# Designing a minibinder for a Blastocystis trafficking protein

Our target was a trafficking protein particle complex subunit from Blastocystis, or possibly one domain of it. The site was a largely helical surface, with a hydrophobic middle and polar, charged edges.

Target sequence: MEDQPSTISAELLSLTYGAFISQIVKDYEDVTEINKQIDLLGYNMGLRLVEDYLSKTHTRGIKSFQATCQDVASKAFPMYTGVEASVENWNSDEQSCILRFTNNPLTLYVEIPDELKGIHYSGVYCGVIRGALEMIHMKVECVFKEDMLLGAPANEIKIRFIEYLDDSTQYMLDDE

We started from this three-helix, 73-residue minibinder: MSLIKIILKYFNKDKDEYKDELSEEVKQSLDEVQDSFAFLFFGAGQENIEESFEKFKKMTENLMENLKKEEKK

Predicted structure:
């Protein structure tokens, strides 16, 4: 049986995240700006997390967008959140898919007040994915389509490929 | 301006845009805050939020101390 965080530790994780969001709400006040800051919060995390991921998995070379999305769901998500996700609804014409997961450790012990329902508490995940993929030269759009925090049966993030960045599809990795 | 807003301001700027304006001590402190923050809620933070938060707090305090030194000069 895997080690599990204590109930106190899991509750503290969720409450700590909630406190950060609450402070952002107080600091920025405007719903649009607050949601932008939550996304940027995740983006900055993603820039660092992907470097750790590539180091731990010894990943080298260029992967397709579809293969990368599969890695996000089956490898990165369990590694950094303990949650398995799935890639669904691949759309070849749009170059998009749905990342689906049914557990959100950051908000498990949090209820959103009615006046804050426009705040994207889970938007941090979109930022993380966007920042991580940009570090490996894939510009994407990430939008939270369904959120269990708001009553949906599952969490769903739409990831849409926009373009490769820089001169090539090469990874920016250190030499061996 | 709150502590979190100050930190987010520096996180949201391109590091290259302000490199010449900041001392190496401030830049190093900022990098340590960004590293500790990236794992605060993911990876290490999922396993032990108390330890991860204490590390983030310590790095943030060090950054604020170095920023004060810059302002007095």
């Amino acid at each position: 049986m895997e080690d599990q965080p204590s109930t106190i530790s899991a509750e503290l994780l969720s409450l700590t995240y909630g406190a950060f969001i609450s402070q952002i709400v107080k600091d920025y006040e405007d719903v649009t700006e607050i949601n932008k800051q939550i996304d940027l919060l995740g983006y900055n995390m993603g820039l660092r997390l992907v470097e750790d991921y590539l180091s731990k998995t010894h990943t080298r070379g260029i992967k397709s967008f579809q293969a990368t999305c599969q890695d996000v769901a089956s490898k990165a998500f369990p590694m950094y959140t303990g949650v398995e996700a799935s890639v669904e609804n691949w759309n070849s014409d749009e170059q998009s898919c749905i990342l689906r997961f049914t557990n959100n450790p950051l908000t498990l012990y949090v209820e959103i007040p009615d006046e804050l329902k426009g705040i994207h508490y889970s938007g941090v995940y979109c930022g993380v994915i966007r920042g991580a993929l940009e570090m490996i030269h894939m510009k994407v759009e990430c939008v939270f389509k369904e959120d269990m925090l708001l009553g949906a049966p599952a969490n769903e993030i739409k990831i849409r490929f926009i373009e490769y960045l820089d001169d090539s599809t090469q990874y920016m990795l250190d030499d061996e | 301006m709150s502590l979190i807003k100050i930190i987010l301001k520096y996180f949201n700027k391109d590091k290259d845009e302000y490199k010449d304006e900041l001392s190496e001590e401030v830049k190093q402190s900022l990098d340590e805050v960004q590293d500790s923050f990236a794992f605060l809620f993911f990876g290490a933070g999922q396993e032990n939020i108390e330890e991860s938060f204490e590390k983030f707090k310590k790095m943030t305090e060090n950054l604020m101390e170095n920023l004060k030194k810059e302002e007095k000069k």

Nothing here was measured: every structure was computed, and every binding outcome was inferred from those models. A script chose replacements in the binder, and each step was compared with the working design, the best so far.

## The hydrophobic middle

We began with F39I and F41E. The binder's Phe39 lay against target Leu49 and Asp52, and its Phe41 against target Thr16, Tyr17, Phe20 and Leu106. When the pair was applied, predicted binding fell sharply, and we kept the starting design. The model could not place the binder reliably. Burying glutamate among hydrophobic groups was the likelier problem, although F39I may have contributed.

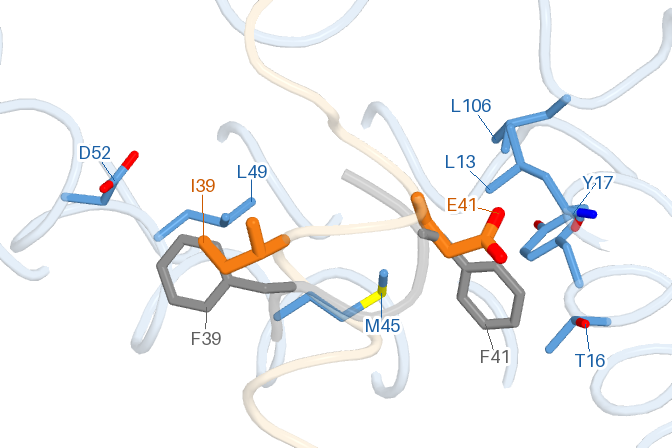
F41E and F39I near target Tyr17, Met45, Leu49 and Leu106, with old side chains gray, new ones orange and target residues blue. Here and below, any dashes link polar atoms that lie close in one sampled model; the discussion ignores those that don't recur across predictions.

Step two paired A38T, where alanine touched target Met45 and Arg48, with F41L at that same buried phenylalanine. With both installed, the design was predicted to be a superior binder, and it became the working design. Threonine also reached target Leu49, while leucine settled against target Tyr17, Met45 and Leu106. Together they perhaps fitted the surface more closely.

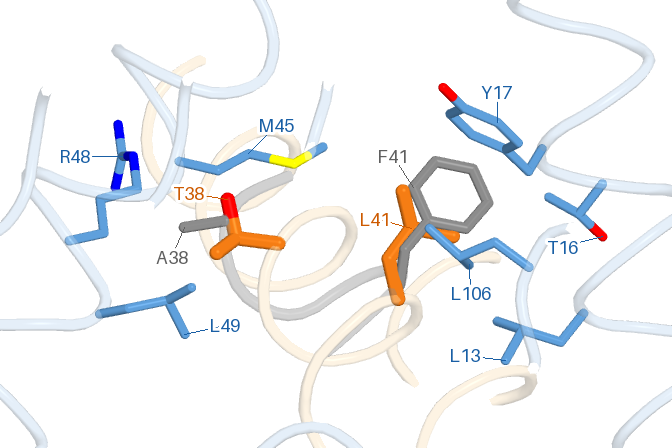
F41L and A38T near target Tyr17, Met45, Leu49 and Leu106.

Next came T38I and A44S. The threonine rested on target Met45, Arg48 and Leu49, and the alanine grazed target Tyr80 and Thr81. In the model, this variant engaged the target about as strongly as the working design, which stayed. Isoleucine kept the same partners and serine remained peripheral, suggesting that threonine's branched shape mattered more than its hydroxyl.

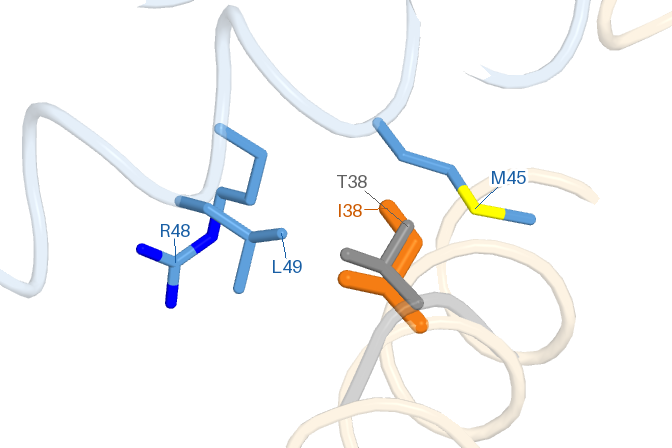
T38I beside target Met45, Arg48 and Leu49.

## The flanks of the site

Step four combined K5R, D31K and Q34R. The binder's Lys5 formed a salt bridge with target Asp27, while its Asp31 and Gln34 held target Arg48 by a salt bridge and a hydrogen bond. Affinity was estimated to be lower, so we moved on without them. Arg5 kept its bridge, but Lys31 had no lasting partner and Arg34 faced a like charge. Two new positive charges on that side may have been too much.

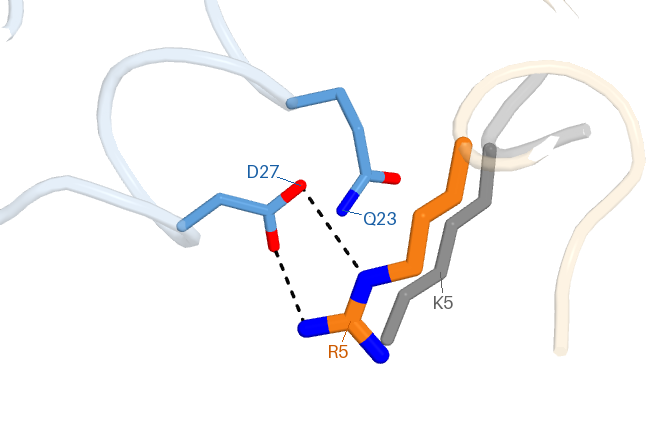
K5R beside target Gln23 and Asp27.

Then we tried D31T, at the same bridging aspartate, and L40K, where leucine brushed target Leu13 and Thr16. What we saw was far looser predicted binding, and neither was kept. No dependable complex emerged. Lysine may have been costly beside that hydrophobic patch, though the bridging charge disappeared too.

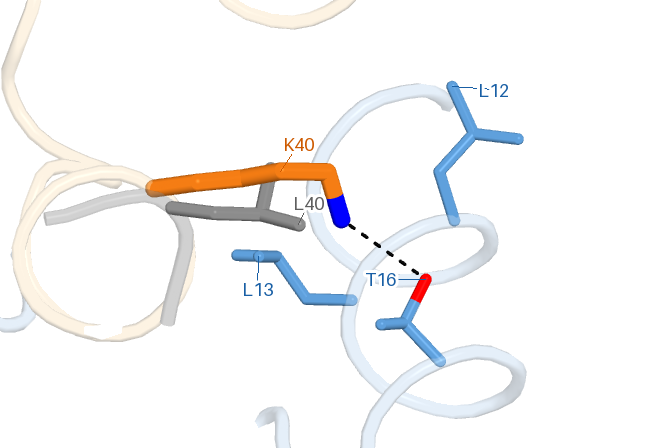
L40K near target Leu12, Leu13 and Thr16.

Step six brought F11I and Q34R. The phenylalanine touched target Leu41, Asn44 and Met45, and the glutamine hydrogen-bonded to target Arg48. Introduced together, they were a predicted improvement, and both were carried forward. Isoleucine gave up target Met45 but retained the backbone hydrogen bond to target Asn44. Arg34 lay against target Arg48 despite their like charges, and the binder's Asp31 lost its bridge. Better packing may have outweighed those costs, but we could not divide the credit.

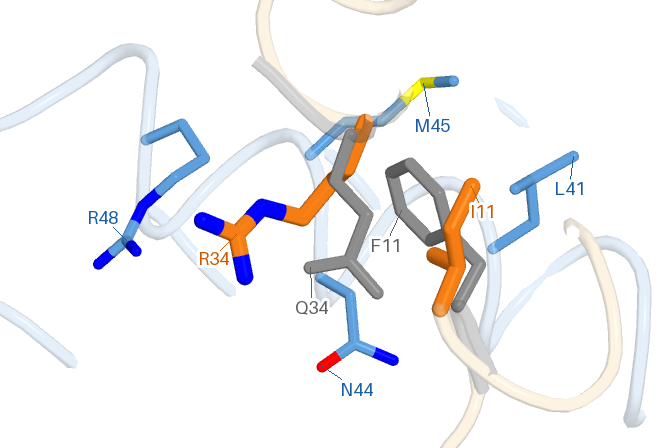
F11I and Q34R with target Leu41, Asn44, Met45 and Arg48.

We followed with K5R, K9E and D31K. Of the old residues, only Lys5 had steady partners, target Gln23 and Asp27. When these were applied, computed binding went down, and the working design stood. Arg5 preserved the salt bridge, and the other two stayed clear of the target. The contacts explained little, although longer-range charge effects were possible.

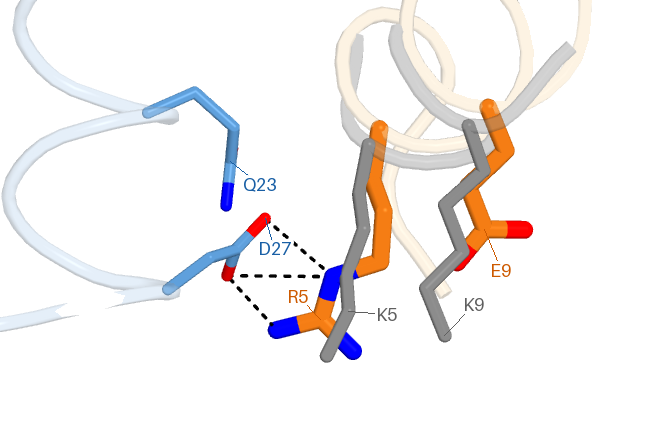
K5R and K9E, with target Gln23 and Asp27.

Step eight joined K27R, at a lysine with no regular target contact, to A44I, at a loop alanine resting on target Thr81. With these installed, the model gave an inferior binder, which we set aside. Arginine found no partner, and isoleucine only skimmed target Leu13 and Tyr80. The loop perhaps suited a small residue here.

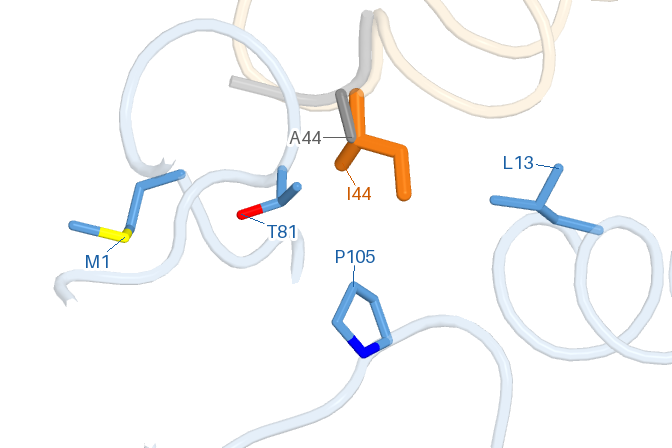
A44I near target Leu13, Thr81 and Pro105.

Next, K5R accompanied E65K. Lys5 again lay on target Gln23 and Asp27, while the binder's Glu65 was off the interface. The variant was predicted to engage about as strongly as the working design, which we retained. Arginine reproduced lysine's contacts and Lys65 made none, so either positive side chain seemed to serve at binder position 5.

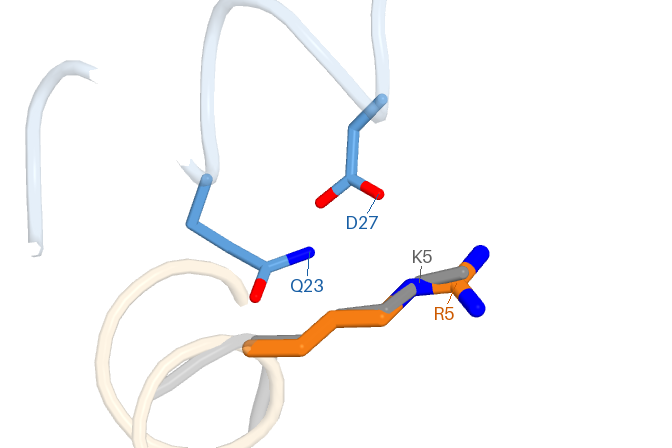
K5R with target Gln23 and Asp27.

## The second helix and its neighbors

Step ten was T38F with G43V. The threonine sat on target Met45 and Leu49, and the glycine made a backbone hydrogen bond with target Tyr80. Estimated affinity was far lower, and the pair was dropped. Phenylalanine kept threonine's partners, but the backbone bond vanished, and the binder's Phe39 and Phe42 lost target Leu49. The ring may have crowded its neighbors, or valine may have resisted a turn that glycine allowed.

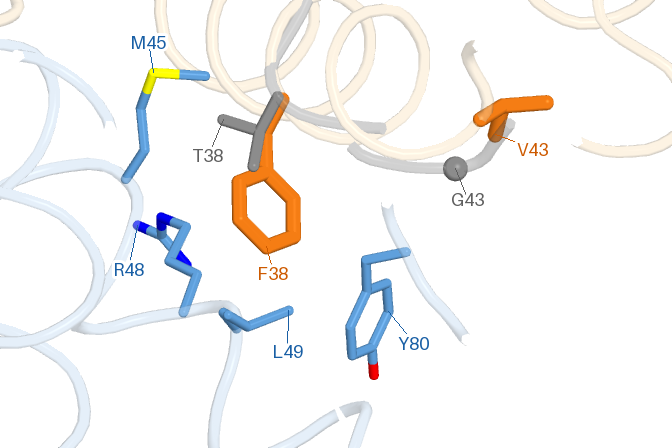
T38F and G43V with target Met45, Leu49 and Tyr80.

Then came K5R, at the lysine bridging to target Asp27, and F37L, at a ring touching target Phe20 and Met45. What we saw was roughly steady predicted binding, so the working design remained. Both new residues kept the old contacts, suggesting that binder position 37 did not need an aromatic ring.

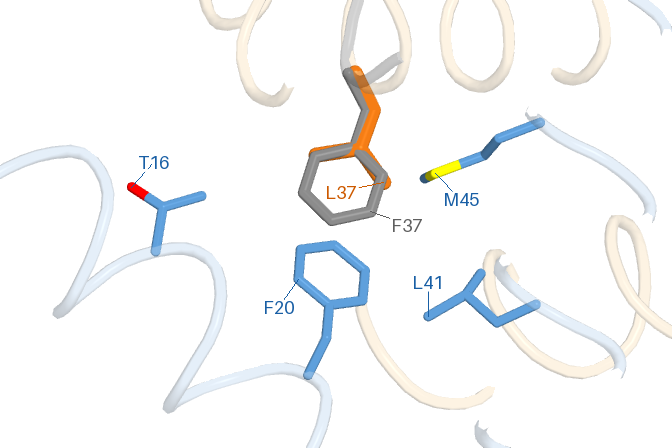
F37L among target Thr16, Phe20, Leu41 and Met45.

Step twelve paired L8R with F37Y. The leucine nestled among target Phe20, Gln23, Ile24 and Leu41, and the phenylalanine met target Phe20 and Met45. Introduced together, they were a large predicted setback and went no further. Arginine turned toward target Asp27 and Tyr28, making a salt bridge and a hydrogen bond, while tyrosine kept its ring contacts and added target Leu41. The new polar bonds probably could not repay the loss of leucine's packing, and tyrosine's hydroxyl may have added a cost.

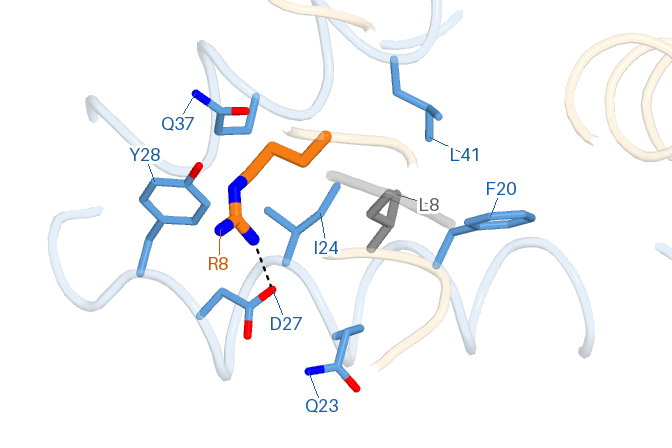
L8R with target Phe20, Ile24, Asp27 and Tyr28.

We then tested L41F and E50W. The binder's Leu41 touched target Leu13, Tyr17, Met45 and Leu106, and its Glu50 hydrogen-bonded to target Ser9. When these were applied, modelled binding dropped steeply, and we discarded them. Phenylalanine added target Thr16 and Phe20, tryptophan traded the hydrogen bond for contact with target Leu12, and the binder's Phe42 lost target Val124. The extra bulk may have disturbed the fit, though neither replacement was isolated.

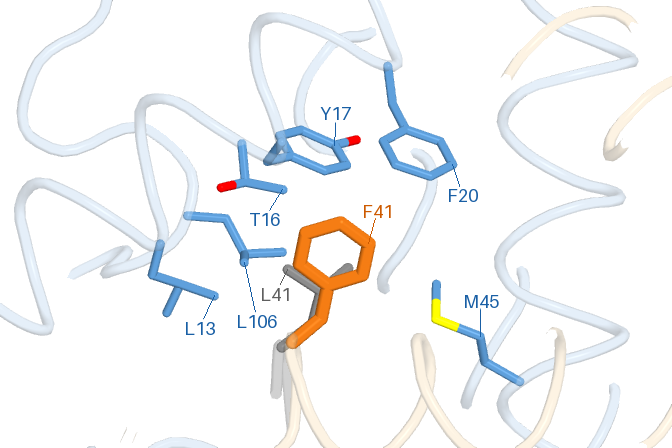
L41F among target Leu13, Tyr17, Phe20, Met45 and Leu106.

## The first helix and the Phe20 patch

Step fourteen combined L8S and N12E. Leu8 covered the target's Phe20 patch, while Asn12 hydrogen-bonded to target Gln37 and to the backbone of target Gln37 and Leu41. With both installed, the design was expected to be a much inferior binder, and it was not kept. Serine hardly reached target Ile24. Glutamate bonded to target Gln37 and, through its backbone, Asn44, but lost the bonds to the target's backbone. Losing both hydrophobic cover and an amide donor likely explained the fall.

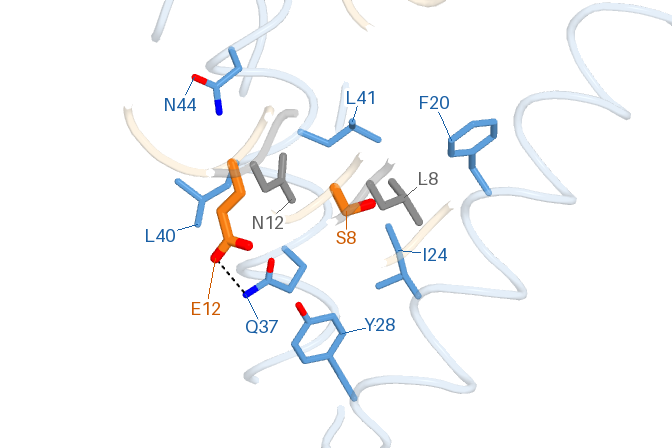
N12E and L8S with target Phe20, Ile24, Gln37, Leu41 and Asn44.

Next were S2N, K5R and F37L. The serine hydrogen-bonded to target Gln23, the lysine bridged to target Asp27, and the phenylalanine touched target Phe20 and Met45. This variant was predicted to engage more strongly, and it became the working design. All three positions kept their partners, and the binder's Asn12 gained a hydrogen bond to target Asn44. Since K5R with F37L had been neutral, S2N appeared to tip the balance in this setting, though its own contacts did not show why.

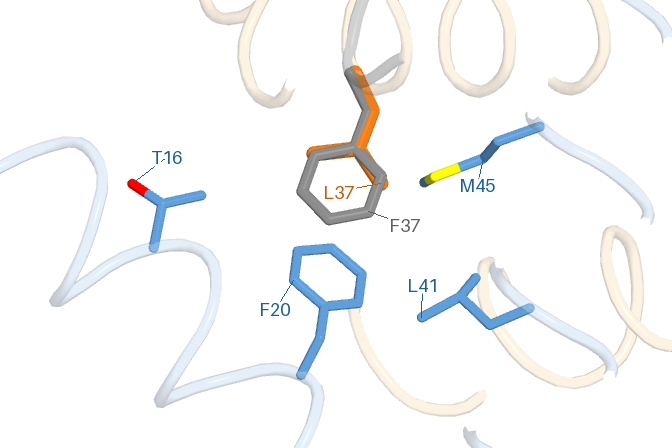
F37L with target Phe20, Leu41 and Met45.

Step sixteen brought R5G, L37F and F39L. Arg5 bridged to target Asp27, Leu37 met target Phe20 and Met45, and Phe39 lay on target Leu49 and Asp52. Affinity was estimated to be lower, leaving the working design in place. The restored Phe37 reached more of the target, but glycine lost the salt bridge and Leu39 lost steady contact. Either loss could have been responsible.

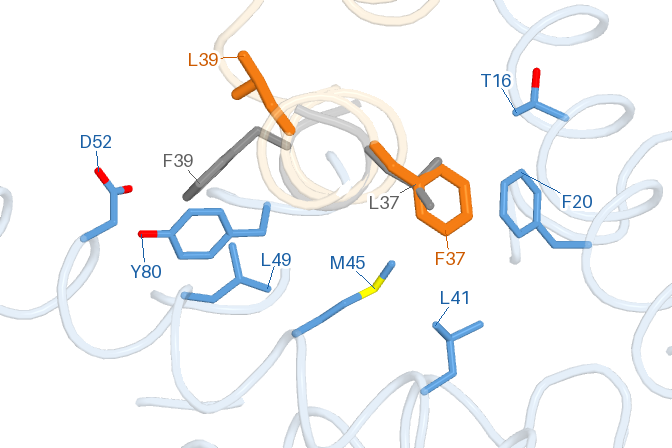
L37F and F39L with target Phe20, Met45, Leu49 and Asp52.

## What the target asked for

The best design came from step fifteen and carried S2N, K5R, F11I, Q34R, F37L, A38T and F41L. It had a confidently modelled interface and was predicted to bind far better than the start.

Final sequence: MNLIRIILKYINKDKDEYKDELSEEVKQSLDEVRDSLTFLLFGAGQENIEESFEKFKKMTENLMENLKKEEKK

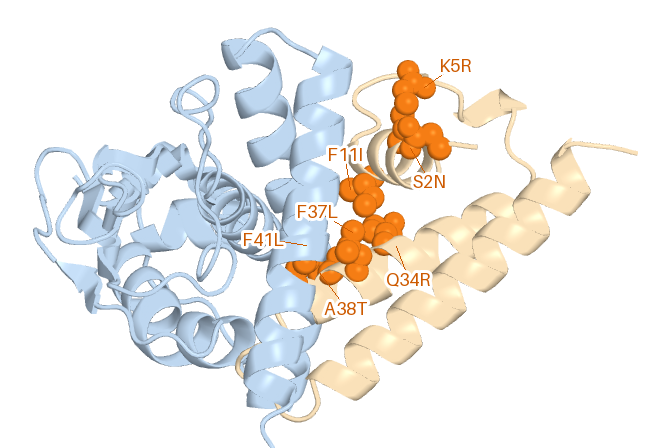
The whole final complex, with the target pale blue, the binder pale orange and side chains differing from the start as orange spheres.

The predictions favored a hydrophobic center of moderate bulk: leucine at binder positions 8 and 41, isoleucine at 11, leucine or phenylalanine at 37, and threonine or isoleucine at 38. The binder's Phe39 covered target Leu49, and its Phe42, never replaced, reached target Val124, Tyr125 and Val128.

Around that center, they favored binder asparagines at 2 and 12, lysine or arginine at 5 facing target Asp27, glycine at 43 and a small residue at 44. The binder's Asp35, also untested, paired with target Arg48.

Because replacements came in groups, the warnings were less certain. The predictions argued against charged or small polar residues at binder position 8, charges at 40 and 41, lysine at 31, and added bulk around 38, 43 and 50.